Comparing antibody variants against an Eggerthellales nucleotidyltransferase domain

The target is a nucleotidyltransferase domain-containing protein from Eggerthellales. Its binding site is largely helical, mixing hydrophobic side chains with acidic ones, and the binder is an antibody Fv, a pair of heavy-chain and light-chain variable domains.

Target sequence: MLQLNDIAEVTKSIASDFDIERIYLFGSYARNEATEASDIDLCLETGSTFSLFNAGAFVSALEDSLNIPIDMVSQDGLYEFAYKGYLRDRVLLYERGR

Starting antibody: VH: QVQLQESGPGLVKPSETLSLTCTVSGFKSPYYVIHWVRQAPGKGLEWLGVITYNGITNYNTPFTSRLTISVDTSKNQFSLKLSSVTAADTAVYYCARQRASYFDHWGQGTLVTVSS VL: EIVLTQSPDFQSVTPKEKVTITCRASQSVEDYLHWYQQKPDQSPKLLIKHASTLESGIPSRFSGSGSGTDFTLTINSLEAEDAATYYCQQGYGLIITFGQGTKLEIK

In silico complex, binder last:
């Protein structure tokens, strides 16, 4: 089971290649409750050129490097009832320009 | 170890359908994004289209009526069908993997000749 | 459609010279402009991504610059093995396009 720092380093390295503004970790990994069966839950804030094809390429790149399934959503894709928990628990992994 | 390999018949008759397969290996993630690009003899590269692992496609405008790109993820195979071919469709056909907005791995290409 | 126009179409060059190839986009592609090398009977090979970032394993004599609409690929001190055709490619739009190619030959 990967540590938060390992996930953050890989995510930052890969994300800089894409039109991504920010990436937040949430879910069980963000709460330090992950198990061997847990997916890594990511929420992306993307730029105007980021397409579904970029999303596929990004998930593929992360899974190739981390060997853990990635569950990726956009901020607009979060259900209203999940949004407050997401804001409470989220951990910033990547921000463009920082 | 990432490899892409195109295969299919080298000769196709005019008005028939060109059919090619791209077999991918060495990928850890099932979330491939695969493009098809062709090159007529002595000419430049021409982008044909793209497909995601779950079958979402986008085709270059001149080909929207003739081109079908599909995927069989259980076999790690991507297919291209181009209908109603003419001599203008004679080319080397490549498949390539998308990383970000560029192609980091290409197959070796396969020549398809359209001739009577 | 975003049209990429390369210049020159062809150049015959002497080893160790500096070579400059340009690519002009019909609209801004920001830095989503990439360069490939293709030797005879081979697949294209990625050289430079995002206008100026050298791909791993590519010799440092290759460099790229530009943003928006005007881009340049430079080969400092040309080697004989650099005889090839070079293409720019934009990944800004959903429809991918390539430049028409620039063929370099060795004198």
């Amino acid at each position: 089971m990967l540590q938060l720092n390992d996930i953050a380093e890989v995510t930052k390295s890969i994300a800089s290649d894409f039109d991504i503004e920010r990436i937040y970790l949430f879910g069980s990994y963000a709460r330090n409750e992950a198990t061997e069966a847990s997916d890594i839950d990511l929420c992306l804030e993307t730029g105007s050129t980021f397409s579904l094809f970029n999303a596929g390429a990004f998930v593929s790149a992360l899974e190739d490097s981390l060997n853990i399934p990635i569950d990726m959503v956009s901020q607009d894709g979060l259900y209203e009832f999940a949004y407050k928990g997401y804001l409470r628990d989220r951990v910033l992994l990547y921000e463009r320009g920082r | 170890q990432v490899q892409l390999q195109e295969s299919g018949p080298g000769l196709v008759k005019p008005s028939e359908t060109l059919s090619l397969t791209c077999t991918v290996s060495g990928f850890k993630s099932p979330y491939y994004v695969i493009h098809w690009v062709r090159q007529a003899p002595g000419k430049g590269l021409e982008w044909l289209g793209v497909i995601t692992y779950n079958g979402i496609t986008n085709y270059n405008t001149p080909f929207t009526s003739r081109l079908t790109i599909s995927v069989d993820t259980s076999k790690n195979q991507f297919s291209l069908k181009l209908s109603s071919v003419t001599a203008a469709d004679t080319a080397v056909y490549y498949c390539a993997r998308q990383r970000a907005s560029y192609f980091d791995h290409w197959g070796q290409g396969t020549l398809v000749t359209v001739s009577s | 459609e975003i049209v990429l126009t390369q210049s020159p179409d062809f150049q015959s060059v002497t080893p160790k010279e500096k070579v400059t190839i340009t690519c002009r986009a019909s609209q801004s592609v920001e830095d989503y402009l990439h360069w490939y090398q293709q030797k005879p009977d081979q697949s294209p090979k990625l050289l430079i991504k995002h206008a100026s970032t050298l791909e791993s394993g590519i010799p440092s004599r290759f460099s790229g610059s530009g943003s928006g609409t005007d881009f340049t690929l430079t080969i400092n001190s040309l080697e004989a093995e650099d005889a090839a055709t070079y293409y720019c490619q934009q990944g800004y739009g959903l429809i991918i396009t390539f430049g028409q190619g620039t063929k370099l030959e060795i004198k």

Residues are numbered sequentially along each chain, not by an antibody convention. All structures and binding effects here are computed rather than measured in a laboratory.

At the start, several heavy-chain residues surround target Phe53. The first heavy-chain binding loop meets target Glu63 and Asp64, while the third reaches from Asp64 across to Asp17. Each step compares a variant with the reference, meaning the best design so far.

Q: True or false: the heavy-chain Asn58Pro variant and the starting antibody are predicted to bind about equally?

A: False; predicted binding is far worse. Heavy-chain Asn58 rests against target Phe53, whereas the proline variant cannot be placed reliably on the target. Proline restricts the backbone and removes a hydrogen-bond donor, so it may distort this part of the binding surface. The swap is dropped.

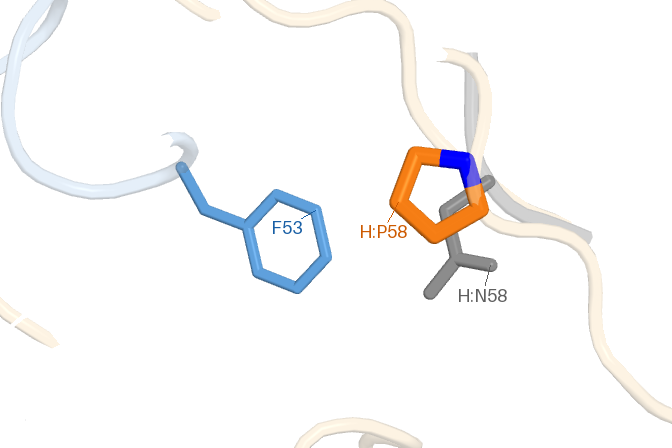
Heavy-chain Asn58Pro beside target Phe53, with the old side chain gray, the new one orange and the target blue. Throughout, dashed lines are the polar contacts of just the one model drawn; a bond that most other predictions lack is treated as absent in the text.

Q: Is heavy-chain Arg99Trp expected to weaken binding?

A: Yes, weaker binding is predicted. Arginine hydrogen-bonds to target Ser60 and forms a salt bridge with Asp64. Tryptophan instead reaches target Ile14 and hydrogen-bonds to Asp17. Heavy-chain Arg97 also loses its bridge to target Asp64, and light-chain His50 loses a hydrogen bond to target Asp17. These losses together may outweigh the gains, and the reference stands.

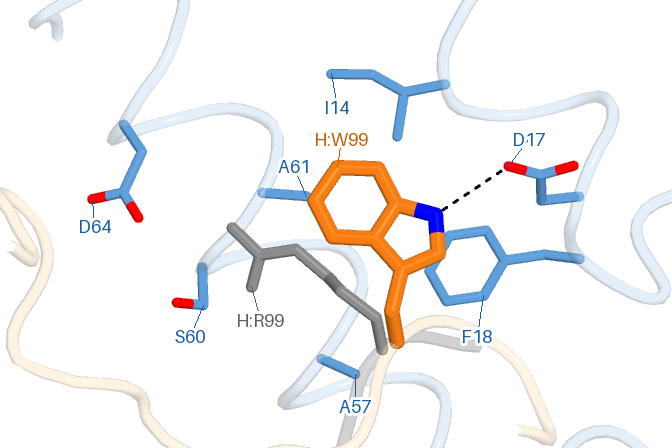
Heavy-chain Arg99Trp among target Ile14, Asp17, Ser60 and Asp64.

Q: What does heavy-chain Thr57Tyr + light-chain Tyr32Arg do to binding?

A: Modelled binding becomes weaker. Heavy-chain position 57 only grazes target Phe53 either way. The light-chain arginine adds a salt bridge to target Asp19 and a hydrogen bond to Thr49, but lies near the target's positive Arg96. Repulsion is plausible, though the two swaps' effects cannot be separated. Neither is kept.

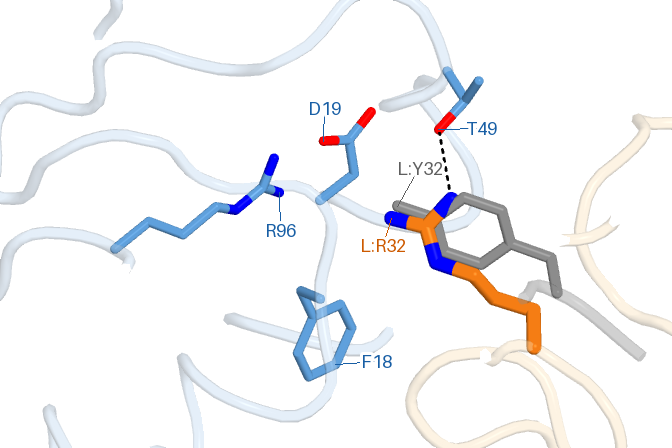
Light-chain Tyr32Arg near target Asp19, Thr49 and Arg96.

Q: Does computed binding rise after heavy-chain Tyr102Trp?

A: Yes, it is predicted to rise, and this variant becomes the reference. Both rings lie against target Asp17, but tyrosine's hydrogen bond to it disappears. So do hydrogen bonds from light-chain His50 to the target Asp17 side chain and from heavy-chain Arg99 to target Ser60. The larger ring may cover the surface better, but the contacts do not explain the gain.

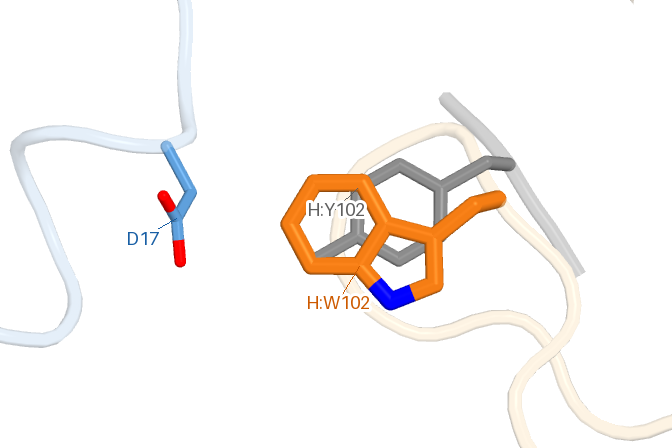
Heavy-chain Tyr102Trp beside target Asp17.

Q: Is modelled binding worse or better with heavy-chain Ser29Arg + Val50Leu?

A: Far worse, by prediction. Heavy-chain Ser29 hydrogen-bonds to target Glu63 and, through its backbone, Asp64, while heavy-chain Val50 touches target Phe53. The variant yields no dependable bound structure. Either larger side chain could crowd its site, and both are dropped.

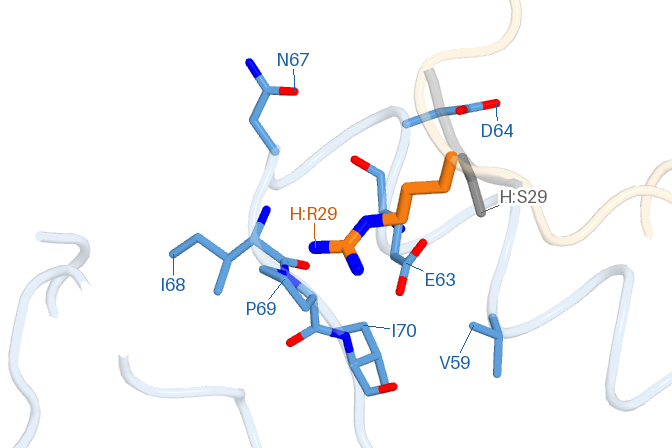
Heavy-chain Ser29Arg, overlaid on the earlier design's pose, near target Glu63, Asp64 and Asn67.

Q: After heavy-chain Tyr31Lys, is the antibody predicted to bind more or less tightly?

A: More tightly, the computation suggests. Tyrosine lies against target Val59, Ser60 and Glu63. Lysine still touches Val59 and Glu63, adding a salt bridge to Glu63 and a backbone hydrogen bond to Ser60. Heavy-chain Arg99 also gains a hydrogen bond to the backbone of target Ala57. Giving the glutamate another polar partner probably helps. The lysine joins heavy-chain Trp102 in the reference.

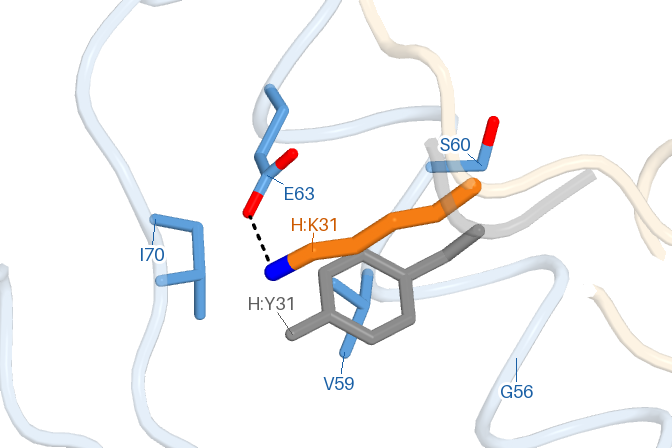
Heavy-chain Tyr31Lys with target Val59, Ser60 and Glu63.

Q: True or false: the heavy-chain Gln98Lys + Ala100Trp variant is expected to bind about as well as the reference?

A: False; it is predicted to bind far worse. The original glutamine touches target Ala57, and the alanine fits against target Asp17 and Phe18. With no trustworthy model of the new complex, added charge and added bulk both remain suspects. The reference stays.

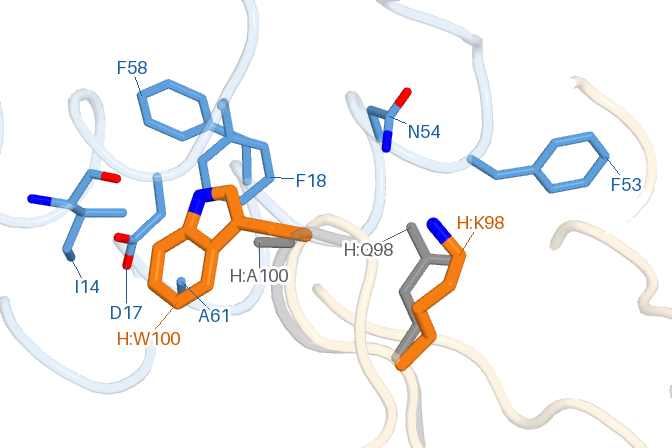
Heavy-chain Gln98Lys + Ala100Trp, overlaid on the earlier design's pose, near target Asp17, Phe18, Phe53 and Asn54.

Q: Is the heavy-chain Gln98Leu variant expected to bind less well than the reference?

A: Yes, much weaker binding is predicted. Glutamine sits against target Ala57, which leucine hardly reaches. Heavy-chain Lys31 and Arg99 lose their hydrogen bonds to target Ser60 and Ala57, and the arginine leaves target Ala61 while gaining a salt bridge to Asp17. Glutamine may help seat both loops on the helix, and it is retained.

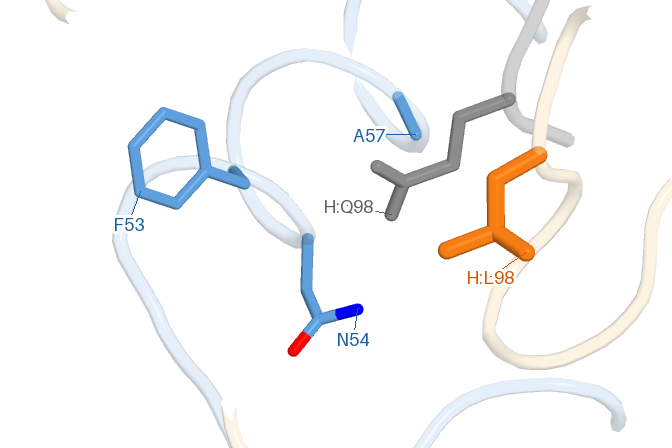
Heavy-chain Gln98Leu with target Phe53, Asn54 and Ala57.

Q: What consequence does heavy-chain Lys31His have for binding?

A: Essentially none in the prediction. Histidine keeps the contact with target Val59 and replaces the salt bridge to Glu63 with a hydrogen bond, while the bonds to target Ser60 and Ala57 lapse. A polar link to the glutamate may be enough without a full charge. Lysine remains in the reference.

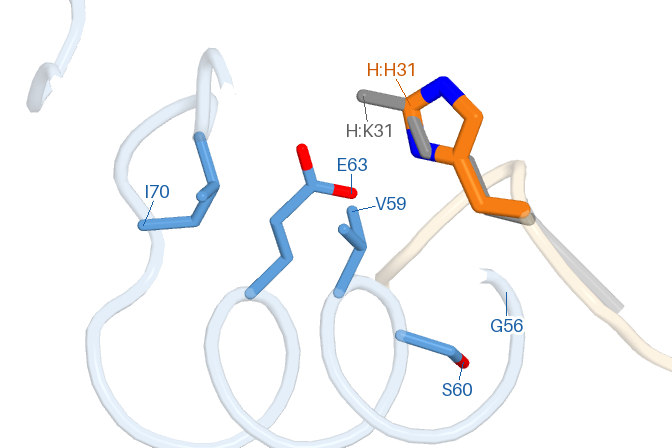
Heavy-chain Lys31His with target Val59, Ser60 and Glu63.

Q: Does predicted binding increase with heavy-chain Arg99Val + Ala100Leu?

A: No, computed binding falls sharply. In the reference, the arginine engages target Ala57, Ala61 and Asp64, and the alanine meets target Asp17 and Phe18. No convincing arrangement emerges for the variant. Valine may be too short or leucine too bulky, and the pair is set aside.

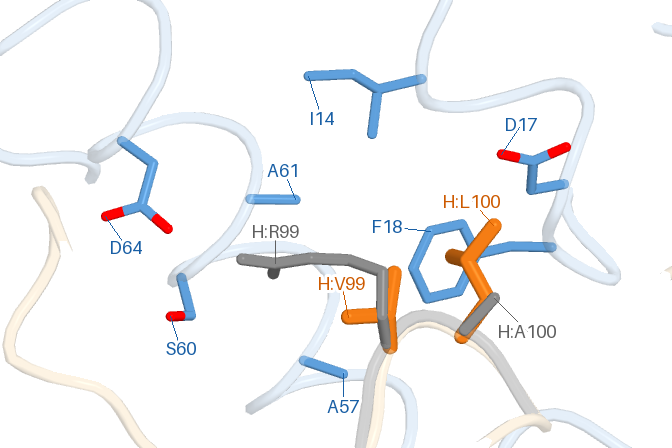
Heavy-chain Arg99Val + Ala100Leu, overlaid on the earlier design's pose, near target Asp17, Phe18, Ala61 and Asp64.

Q: Is computed binding worse or better with heavy-chain Tyr32Pro + Arg99Tyr?

A: Better, according to the prediction, and both swaps enter the reference. Heavy-chain Tyr99 gives up arginine's bonds to target Ala57 and Asp64, but hydrogen-bonds to Asp17 and lies against Asp17, Phe18 and Ala61. A ring tipped with a hydroxyl plausibly suits this partly greasy, partly acidic patch. Unlike in the Arg99Trp variant, heavy-chain Arg97 keeps its salt bridge.

Heavy-chain position 32 goes from no steady contact to brushing target Ser60. Nearby, heavy-chain Phe27 and Val33 gain contacts with target Asp64 and Ala57, respectively, while heavy-chain Lys31 loses those with target Val59 and Ser60. Proline may reshape this loop, so neither swap takes sole credit.

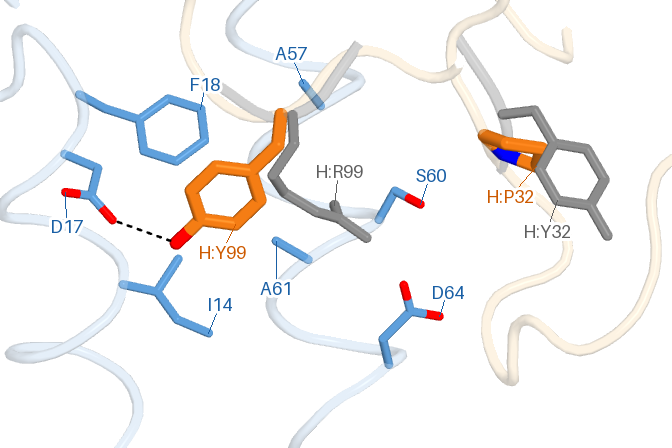
Heavy-chain Tyr32Pro + Arg99Tyr with target Asp17, Phe18, Ser60 and Ala61.

Q: After heavy-chain Phe27Arg + Val33Met, is predicted binding tighter or looser?

A: Much looser, the modelling suggests. The phenylalanine leans on target Asp64, and the valine nestles against target Phe53, Gly56 and Ala57. The variant's placement is uncertain. Methionine might overfill the space beside the helix, or losing the ring might unsettle the loop. Neither swap goes forward.

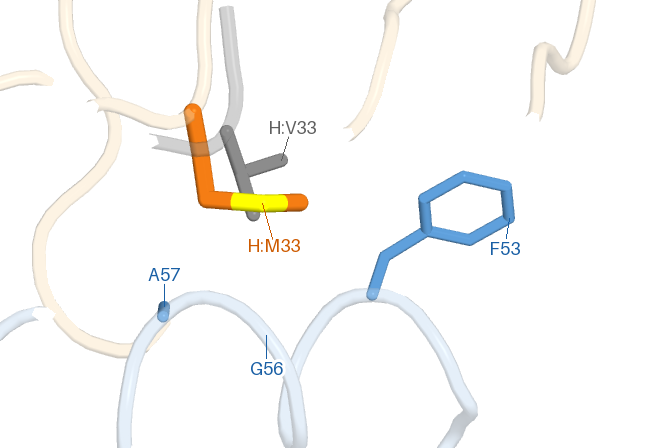
Heavy-chain Val33Met beside target Phe53, Gly56 and Ala57.

Q: True or false: heavy-chain Val50Tyr leaves modelled binding about the same?

A: False; expected binding is far worse. Valine touches target Phe53, and with tyrosine no reliable complex is obtained. A large ring probably takes up room that the target's own ring needs. Valine stays.

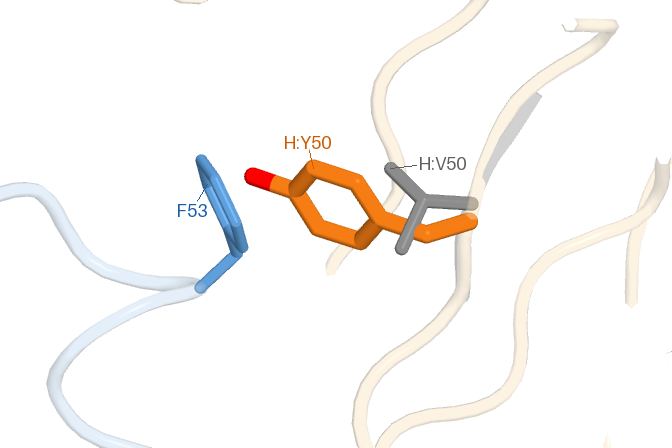
Heavy-chain Val50Tyr beside target Phe53.

Q: Would one expect the heavy-chain Ile56Val variant to bind less well than the reference?

A: No, comparable binding is expected. Isoleucine touches target Leu52 and Phe53, while the shorter valine reaches only Phe53. The leucine contact therefore seems dispensable. The reference is unchanged.

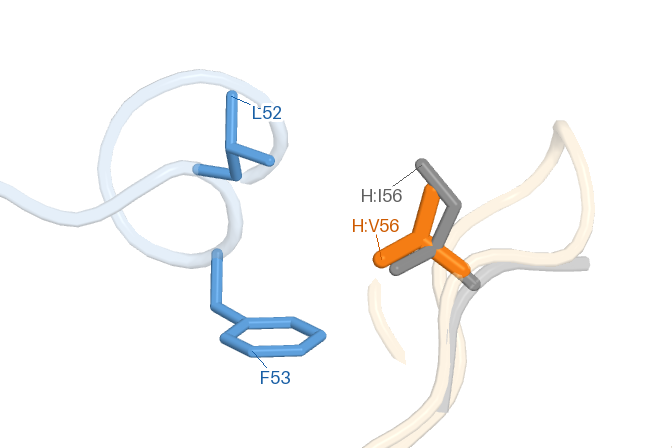
Heavy-chain Ile56Val with target Leu52 and Phe53.

Q: What effect does heavy-chain Thr57Val have on binding?

A: Little or none is predicted. These similarly shaped side chains both just skim target Phe53, suggesting that threonine's hydroxyl adds little here. The swap is not adopted.

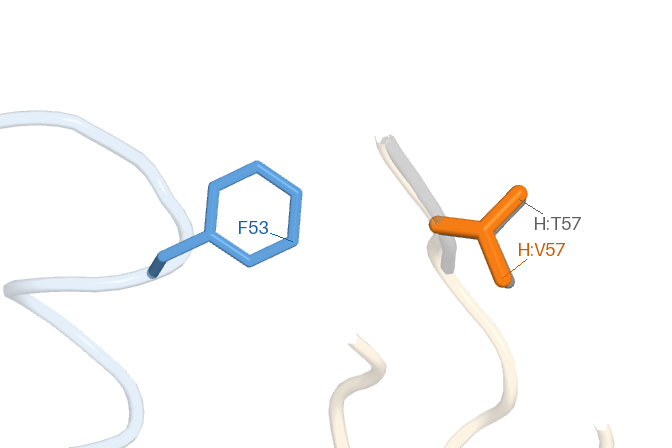
Heavy-chain Thr57Val near target Phe53.

Q: Does predicted binding rise after light-chain Leu94Tyr?

A: No, modelled binding stays roughly flat. Leucine makes only glancing contact with target Ser51 and Phe53, whereas tyrosine settles against Ser51. That extra contact apparently brings little net benefit, and leucine remains.

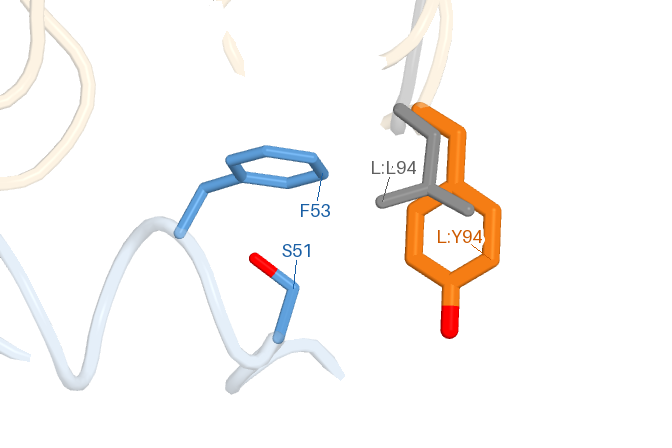
Light-chain Leu94Tyr with target Ser51 and Phe53.

Q: Is computed binding worse or better with heavy-chain Val50Trp + Thr57Lys?

A: It is predicted to be far worse, so the reference holds. The valine contacts target Phe53 and the threonine scarcely does, but the variant gives no credible bound structure. Crowding by tryptophan would agree with the heavy-chain Val50Tyr result, although lysine could contribute.

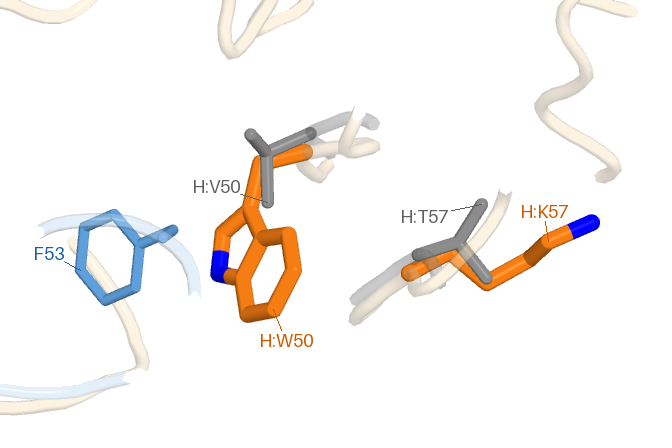
Heavy-chain Val50Trp + Thr57Lys near target Phe53.

The best design in the series carries heavy-chain Tyr31Lys + Tyr32Pro + Arg99Tyr + Tyr102Trp, with the light chain unchanged. It is predicted to bind far better than the start, through a confidently modelled interface.

Final antibody: VH: QVQLQESGPGLVKPSETLSLTCTVSGFKSPKPVIHWVRQAPGKGLEWLGVITYNGITNYNTPFTSRLTISVDTSKNQFSLKLSSVTAADTAVYYCARQYASWFDHWGQGTLVTVSS VL: EIVLTQSPDFQSVTPKEKVTITCRASQSVEDYLHWYQQKPDQSPKLLIKHASTLESGIPSRFSGSGSGTDFTLTINSLEAEDAATYYCQQGYGLIITFGQGTKLEIK

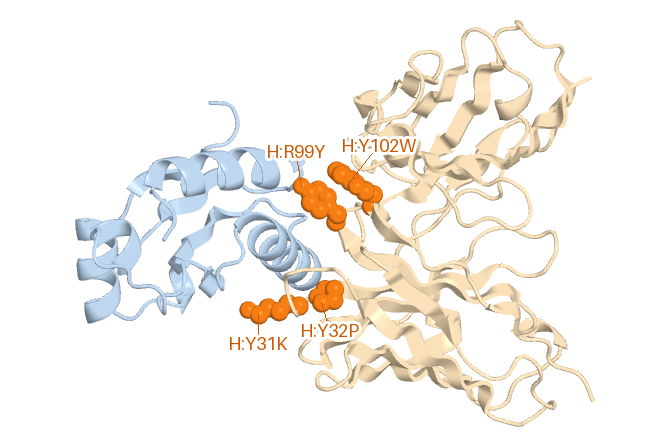
The final complex, with the target pale blue, the antibody pale orange and side chains that differ from the start as orange spheres.

The predictions favor a binder that cradles target Phe53 with modest side chains: heavy-chain Val33, Val50, Thr52, Asn58 and either isoleucine or valine at 56. Further along the helix, they favor polar partners for the acids. Heavy-chain Ser29 and lysine or histidine at 31 meet target Glu63, while heavy-chain Arg97 and the backbone at 28 and 29 hold target Asp64.

Around target Asp17 and Phe18, the preferred combination is heavy-chain Tyr99, tested only together with Pro32, plus a small Ala100 and a broad Trp102. Heavy-chain Gln98, against target Ala57, is strongly preferred to leucine.

The predictions argue against proline at heavy-chain 58, bulky residues at heavy-chain 50 and tryptophan at heavy-chain 99. More tentatively, since these changes come in pairs, they discourage enlarging heavy-chain 29, 33 or 100, or placing a positive charge near target Arg96.